# Substitutions in a minibinder against a DUF5615 protein

The target is a DUF5615 domain-containing protein from the Bacteroidota/Chlorobiota group.

Target sequence: MKILFDANLSYRLVKKLAEIYPECLHVNRTGLPIPAIDRDIWDWGEKNDCIIVTNDEDFLNLSIQLGAPPKVVLLQIGNQSTTQIARILTERFEDIKALYLAEDYHVLEIF

Starting minibinder sequence: QNSVLYSKLSENGVLIEFIDKDGGFHRVEASSLEEFKEKLKSLGFDKLSEEEYERILRFFSKVLKKFLEERRKR

Co-folded model of the target and the binder:
């Protein structure tokens, strides 16, 4: 299960979550231009079999418009520290795994 | 605690599965916004915070637009 963090989330999440999400990656490490546009992040995530983790509702709109893959975890939790985001993603590991395995679910929103 | 929400398209409409911040599980399926609001009322609007209700309604409305587009193509 590969996690791709969008540009709005801290690259520090990769190290904090490496034990539970060993294949997680930040968009700045993909080789895409910086800044990357949302559609390019979407297409990269599809090609690389990623779940996109983001706080940007544009990815919800892309999921509705285009369908999975890739699947999306949408964080609508306000202004949280990187440590708090890492804790939430750890606590919700089984929910994210269920999203990954589901055939008919495309988005998990955490709020 | 955080709430979590899933949605999917079904043959009969949009299905919302929702776990509230108290751990309560809710499942609602509807093919129109009016039907969805009626079903939420019957489940007890007092079980959801105003923020939870507005978030779920917005999410349903976005997915409903997609359901109606797919039905039109058939």

Every structure here is computed, and the effect of each substitution is inferred from those predictions rather than measured.

## 1. Asn2Leu/Lys8Gln

Is there any binding benefit from Asn2Leu/Lys8Gln over the starting design, our first parent?

Result: None; it is a predicted liability. In the parent, binder Asn2 hydrogen-bonds through its backbone to target Arg92 and rests against Ile110 and Phe111, while binder Lys8 lies against target Asp104 and Tyr105. The mutant cannot be placed reliably on the target, and we cannot divide the blame between its substitutions.

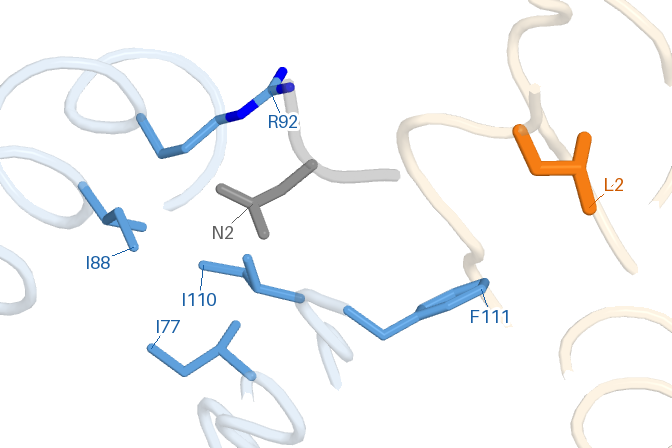
Asn2Leu is overlaid on the parent's pose near target Arg92, Ile110 and Phe111, with the old side chain gray, the new one orange and target residues blue. Dashes in these pictures mark polar contacts in a single prediction; the text goes by what most predictions agree on, which may be fewer bonds.

## 2. Arg55Gln/Lys66Trp

Is Arg55Gln/Lys66Trp deleterious to binding?

Result: No, it is predicted to be neutral, and the parent stays. In the binder's second helix, Gln55 gives up arginine's salt bridges to target Glu57 and Glu109 but still touches Phe111. Binder Trp66 keeps the contact with target Ile64 and loses a hydrogen bond to the Gln65 backbone. Either those polar links matter little, or gains elsewhere offset them.

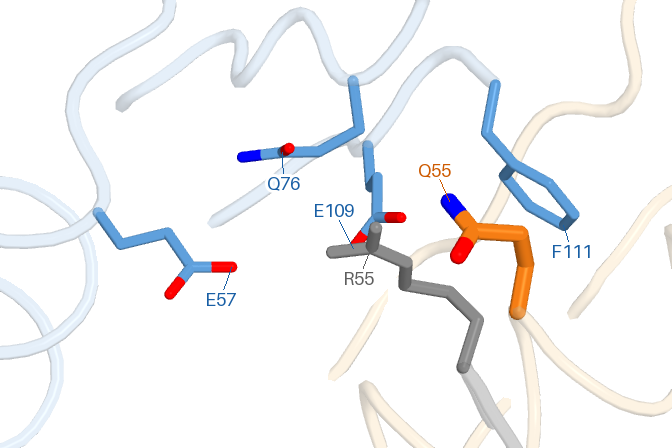
Arg55Gln is shown with target Glu57, Gln76, Glu109 and Phe111.

## 3. Glu17Asn

What is the expected effect of Glu17Asn on binding?

Result: It is expected to enhance binding, and this mutant becomes the parent. On the binder's second strand, Asn17 retains glutamate's hydrogen bond to target Tyr105 and also packs against that residue. A shorter, neutral amide may sit more comfortably beside the aromatic ring.

The binder's first strand also appears to slide by one residue. Its Gln1 now bonds to target Arg92, and its Asn2 replaces Ser3 as the backbone partner of target Phe111.

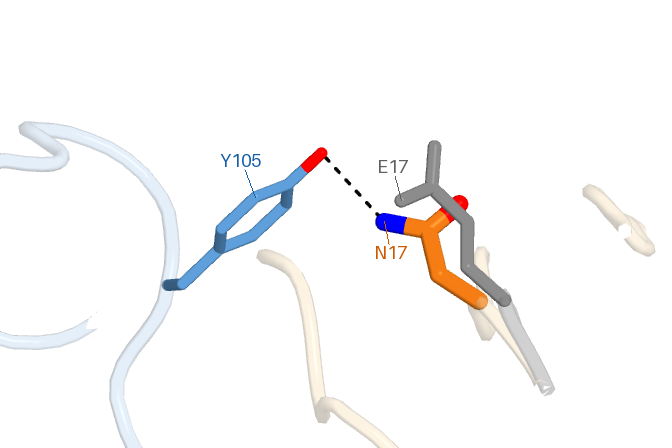
Glu17Asn is shown beside target Tyr105.

## 4. Leu5Val/Glu52Asp

True or false: Leu5Val/Glu52Asp makes a weaker binder?

Result: True, predicted binding weakens. Binder Leu5 leans on target Tyr105 and Leu108, whereas Val5 pairs with the backbone of target Glu109 and touches Phe111, as though the strand has slid back. Binder position 52 meets target Phe111 with either acidic side chain. The rearrangement casts suspicion on valine, but this pair does not isolate it.

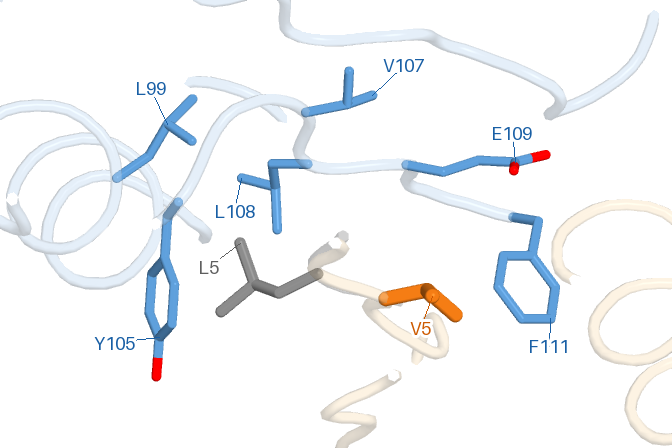
Leu5Val is shown with target Tyr105, Leu108, Glu109 and Phe111.

## 5. Asn2Gly/Leu5Val

Is Asn2Gly/Leu5Val an upgrade over the parent?

Result: No, it is a predicted downgrade. Binder Gly2 preserves the backbone pairing with target Phe111 but has no side chain to lay against it. Binder Val5 only grazes target Val107, Leu108 and Glu109, and binder Asn17 loses its hydrogen bond to target Tyr105. Trimming both side chains probably leaves the strand too loosely packed.

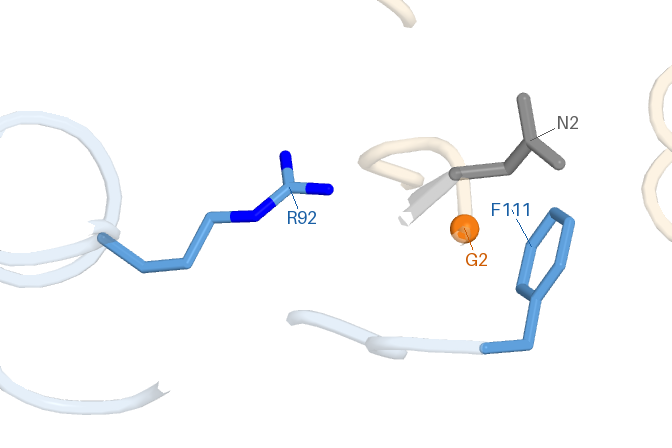
Asn2Gly is shown with target Arg92 and Phe111.

## 6. Asn2Met/Lys8His

Does Asn2Met/Lys8His bring any binding benefit?

Result: None; it is modelled as a severe liability. The parent's Asn2 and Lys8 make backbone hydrogen bonds with target Phe111 and Asp104, respectively, fastening both ends of the pairing segment. Disturbing both may unseat it, although the mutant gives no trustworthy arrangement in which to check.

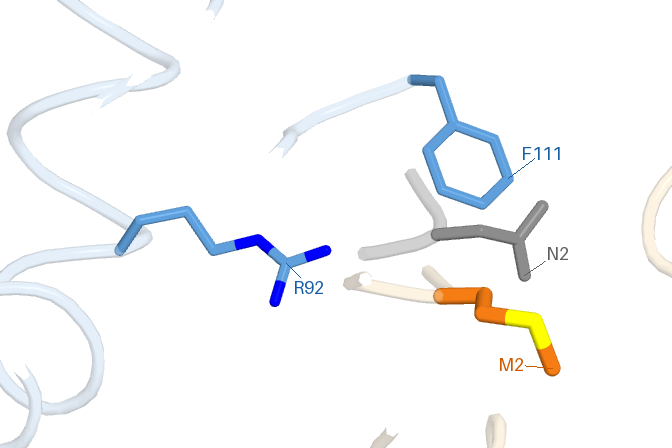
Asn2Met is shown with target Arg92 and Phe111.

## 7. Lys8Met

Is Lys8Met deleterious to binding?

Result: Yes, the prediction is that it does harm. Binder Met8 settles against target Ile64 and His106, abandoning the backbone bond to Asp104, and the bond from binder Asn17 to target Tyr105 goes too. Methionine is roughly as long as lysine but uncharged, so a positive charge may help hold this end of the strand near the target's aspartate.

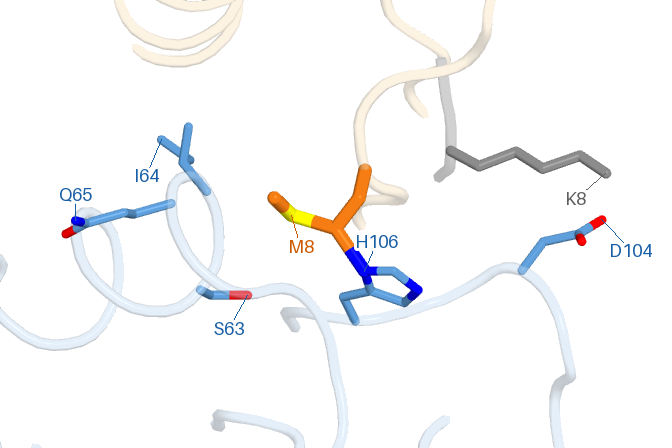
Lys8Met is shown with target Ile64, Asp104 and His106.

## 8. Phe18Met/Arg58Ala

What should we expect Phe18Met/Arg58Ala to do to binding?

Result: It is expected to diminish binding. Binder Phe18 meets the aromatic target residue Phe111, and binder Arg58 forms a salt bridge with target Glu57. Neither replacement keeps a lasting contact. Aromatic packing and a charge pair disappear together, so either or both could account for the decline.

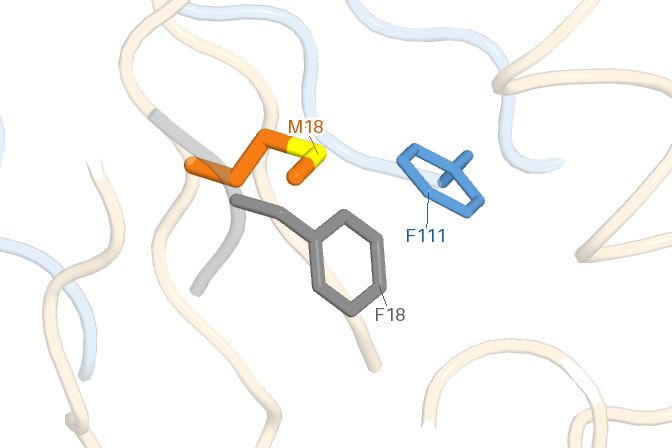
Phe18Met is shown beside target Phe111.

## 9. Asn2Leu

True or false: Asn2Leu alone weakens binding?

Result: True, and the predicted loss is large. Binder Asn2 pairs with and packs against target Phe111, but with leucine no dependable complex emerges. The two side chains are similar in size, which suggests that asparagine's polarity or its backbone preferences matter more than bulk in this loop.

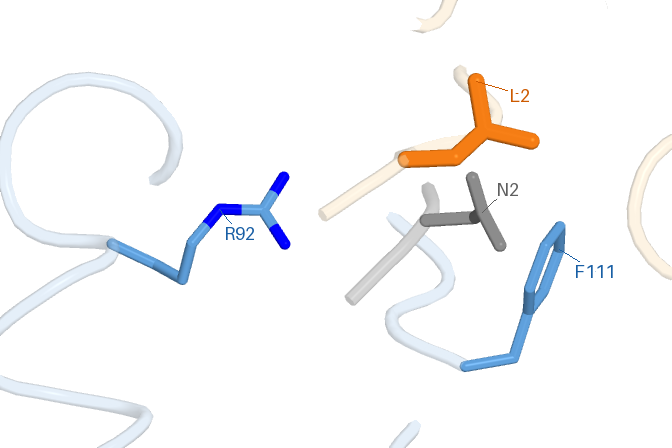
Asn2Leu is shown with target Arg92 and Phe111.

## 10. Asn2Ala/Leu5Ile

Is Asn2Ala/Leu5Ile an upgrade for binding?

Result: No, it is computed to be a steep downgrade. Binder Ala2 still touches target Phe111 but loses the backbone pairing, and binder Ile5 merely brushes target Val107 and Leu108. Isoleucine, like valine, branches next to the backbone and may fit less well than leucine, though the alanine could equally be responsible.

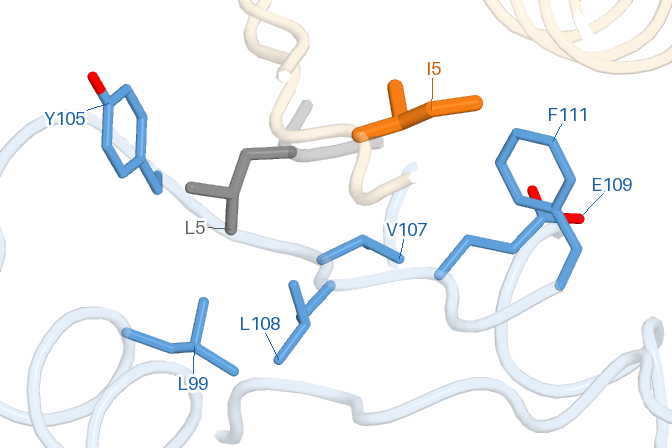
Leu5Ile is shown with target Tyr105, Val107 and Leu108.

## 11. Phe59Ile

Does binding gain anything from Phe59Ile?

Result: No, it is a predicted liability. From the binder's second helix, Phe59 presses on target Leu60 and Glu109, which Ile59 hardly reaches. Contacts along the binder's first strand rearrange as well. Being hydrophobic seems insufficient here; the position probably needs the reach and broad face of the ring.

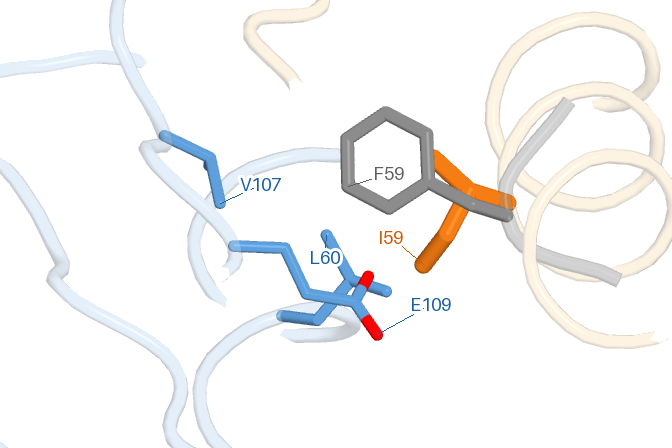
Phe59Ile is shown with target Leu60, Val107 and Glu109.

## 12. Ser31Glu

Does Ser31Glu harm binding?

Result: Yes, it is predicted to be deleterious. This binder loop position makes no persistent contact with the target as either serine or glutamate. Elsewhere, binder Gln1 parts from target Ile110 and binder Phe18 from target Phe111, but the contacts do not explain how a remote substitution causes this.

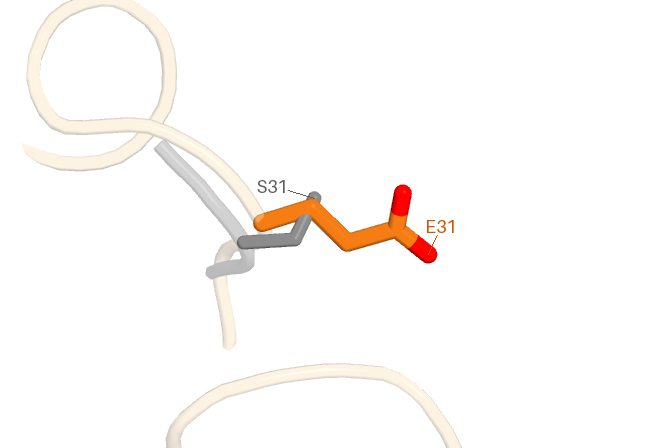
Ser31Glu is shown with the parent overlaid on the mutant's pose and no target residue near enough to draw.

## 13. Tyr6Gln/Lys65Ala

In short, what is the expected effect of Tyr6Gln/Lys65Ala?

Result: It is expected to enhance binding greatly, and both substitutions join Glu17Asn in the new parent. Binder Tyr6 pairs with the backbone of target His106 and Val107, whereas Gln6 lies against target Tyr105 and Leu108. The strand regains its starting alignment, with binder Asn2 bonded to target Arg92 and binder Ser3 to target Phe111.

Glutamine may fit this alignment better than the bulkier tyrosine. Binder position 65 has no stable target contact before or after, but alanine could steady its helix, so neither substitution can take sole credit.

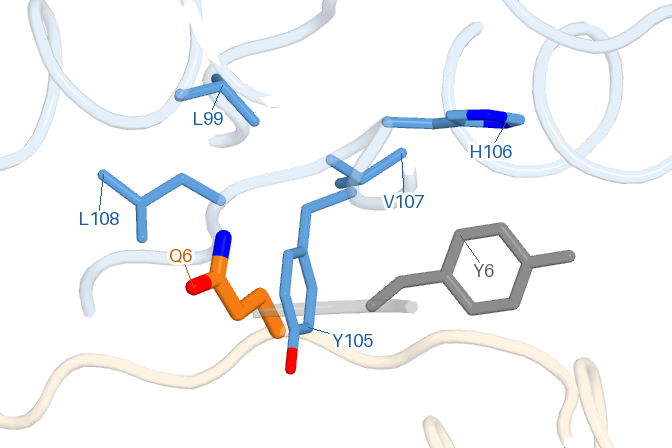
Tyr6Gln is shown with target Tyr105, His106, Val107 and Leu108.

## 14. Asn2Leu/Leu5Val

True or false: Asn2Leu/Leu5Val weakens this parent's binding?

Result: True, modelled binding becomes far weaker. The parent's Asn2 engages target Arg92 and Ile110, while its Leu5 pairs with target Glu109 and packs against Phe111. The mutant's placement is too uncertain to read contacts from, but the loss agrees with the earlier effect of Asn2Leu alone.

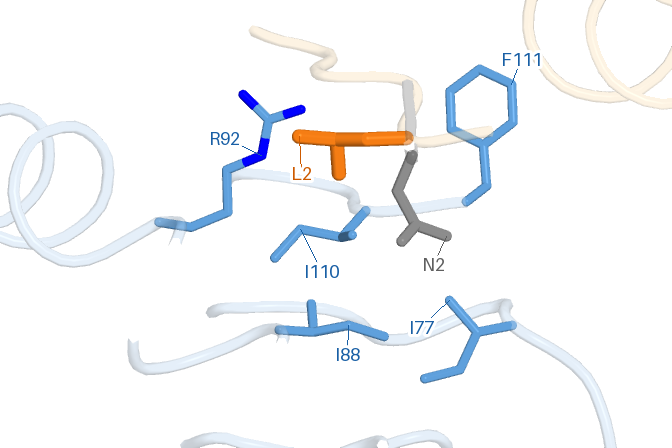
Asn2Leu is overlaid on the parent's pose near target Arg92, Ile110 and Phe111.

## 15. Leu5Val

Is Leu5Val by itself an upgrade over the parent?

Result: No, it is a large predicted downgrade. Yet binder Val5 keeps the backbone bond to target Glu109 and still touches Glu109 and Phe111. Farther away, binder Lys62 loses its packing against target Ile64. These contacts do not explain so large a drop, though leucine may fill the space more completely.

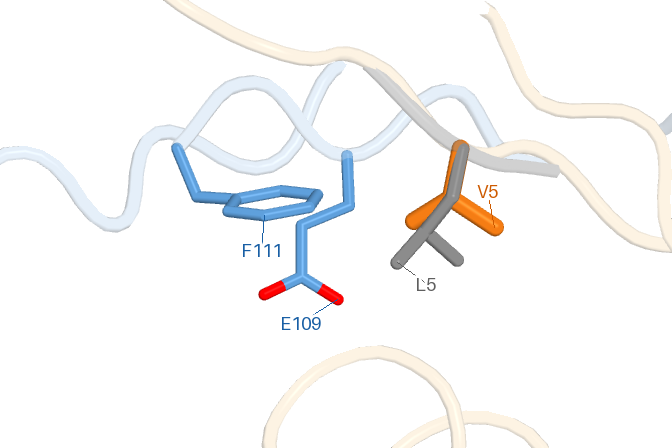
Leu5Val is shown with target Glu109 and Phe111.

## 16. Asn2Leu/Arg74Gln

Is there any benefit to binding from Asn2Leu/Arg74Gln?

Result: None; it is computed to be a major liability, with no convincing bound arrangement. Binder Arg74, at the chain's end, has no regular target partner, whereas binder Asn2 sits against target Arg92 and Ile110. Leucine is the likelier culprit, given its effect alone in the previous parent.

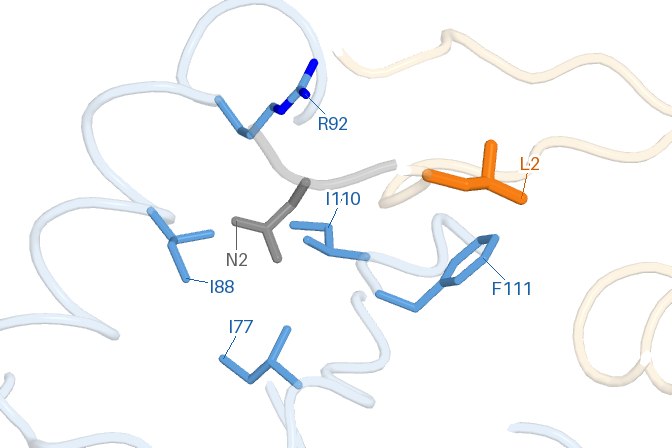
Asn2Leu is laid onto the parent's pose among target Ile77, Ile88, Arg92, Ile110 and Phe111.

## 17. Ser3Arg

Is Ser3Arg deleterious to binding?

Result: Yes, it is predicted to be strongly deleterious. Binder Ser3 pairs backbone to backbone with Phe111, the last residue of the target chain, and nestles against it. The mutant cannot be positioned with confidence. A long, charged arginine may crowd a spot that accommodates little serine.

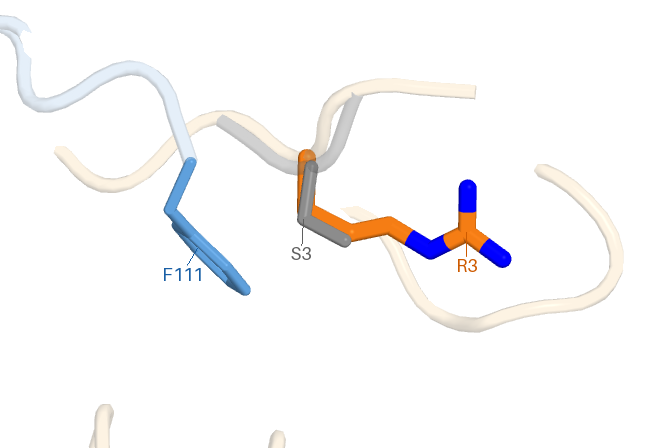
Ser3Arg is shown beside target Phe111.

## 18. Phe59Arg

What effect on binding do we expect from Phe59Arg?

Result: It is expected to diminish binding sharply. Binder Phe59 covers target Leu60, Val107 and Glu109. Arg59 gains a salt bridge to that glutamate but leaves Val107, and neighbouring binder Arg58 loses its bridge to target Glu57. As with isoleucine, the ring's packing seems hard to replace, even when a charge pair is added.

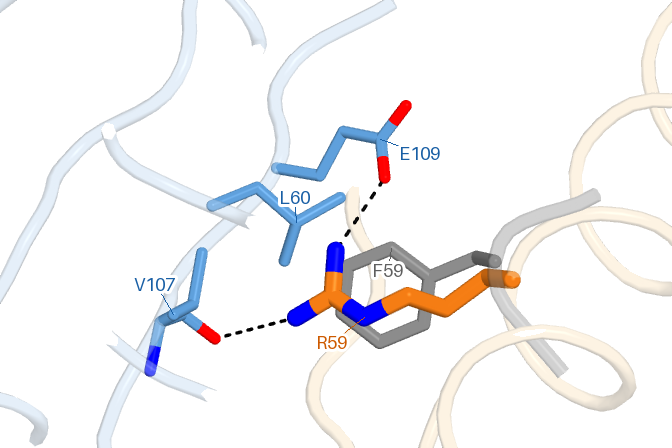
Phe59Arg is shown with target Leu60, Val107 and Glu109.

## 19. Asn2Gly

True or false: Asn2Gly makes a weaker binder?

Result: True, it is predicted to be much weaker, and no reliable pose is found. Glycine could in principle keep the backbone bond from binder Asn2 to target Arg92, but it has no side chain to set against target Ile110. Its flexibility may also loosen the start of the strand.

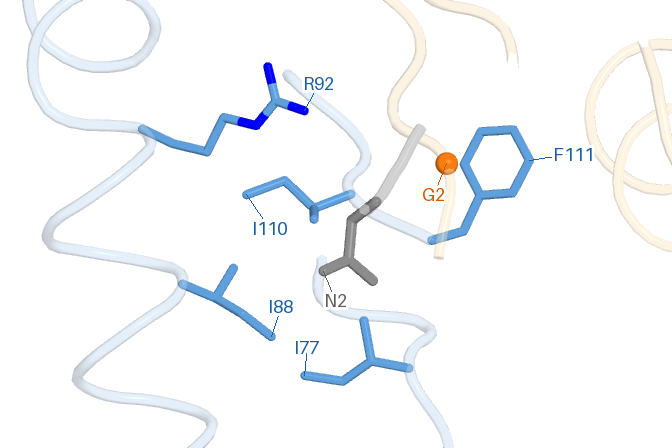
Asn2Gly is overlaid on the parent's pose near target Arg92, Ile110 and Phe111.

## What this target wants from a binder

The best design carries Tyr6Gln/Glu17Asn/Lys65Ala. Its interface is confidently modelled, and its predicted binding is far better than the starting design's.

Final sequence: QNSVLQSKLSENGVLINFIDKDGGFHRVEASSLEEFKEKLKSLGFDKLSEEEYERILRFFSKVLAKFLEERRKR

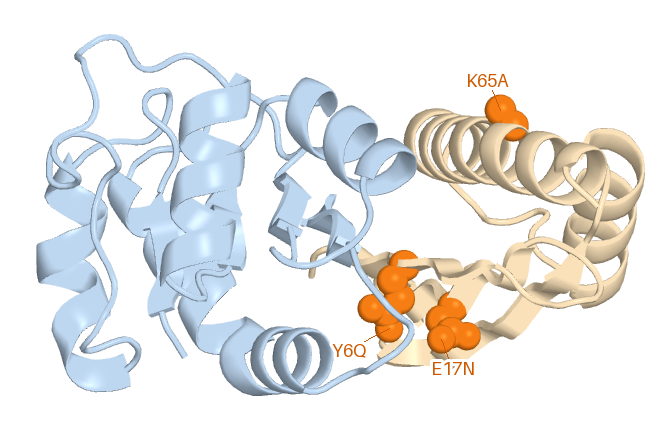
The whole complex is shown with the target pale blue, the binder pale orange and the Tyr6Gln/Glu17Asn/Lys65Ala side chains as orange spheres.

The predictions favor a binder strand paired with the target's last strand, through binder Ser3 to target Phe111 and binder Leu5 to target Glu109. Although these are backbone bonds, the side chains matter. Asparagine is preferred at binder position 2, where every mutant carrying a replacement fares worse. Serine is favored over arginine at 3, leucine over valine at 5, and lysine over methionine at 8, near target Asp104.

Beside target Tyr105, the predictions favor neutral amides: binder Asn17, supported on its own, and Gln6, supported only together with Ala65.

From the binder's second helix, they favor the aromatic Phe59 over target Leu60 and Val107. Binder Phe18 against target Phe111 and binder Arg58 against target Glu57 are worth keeping, although they are tested only as a pair. Binder positions 55 and 66 appear more tolerant.

The changes to avoid, by these predictions, are replacing Asn2, putting a side chain branched near the backbone at position 5, and trading the ring at 59 for a smaller or charged residue. Even a position away from the interface needs checking, as Ser31Glu shows.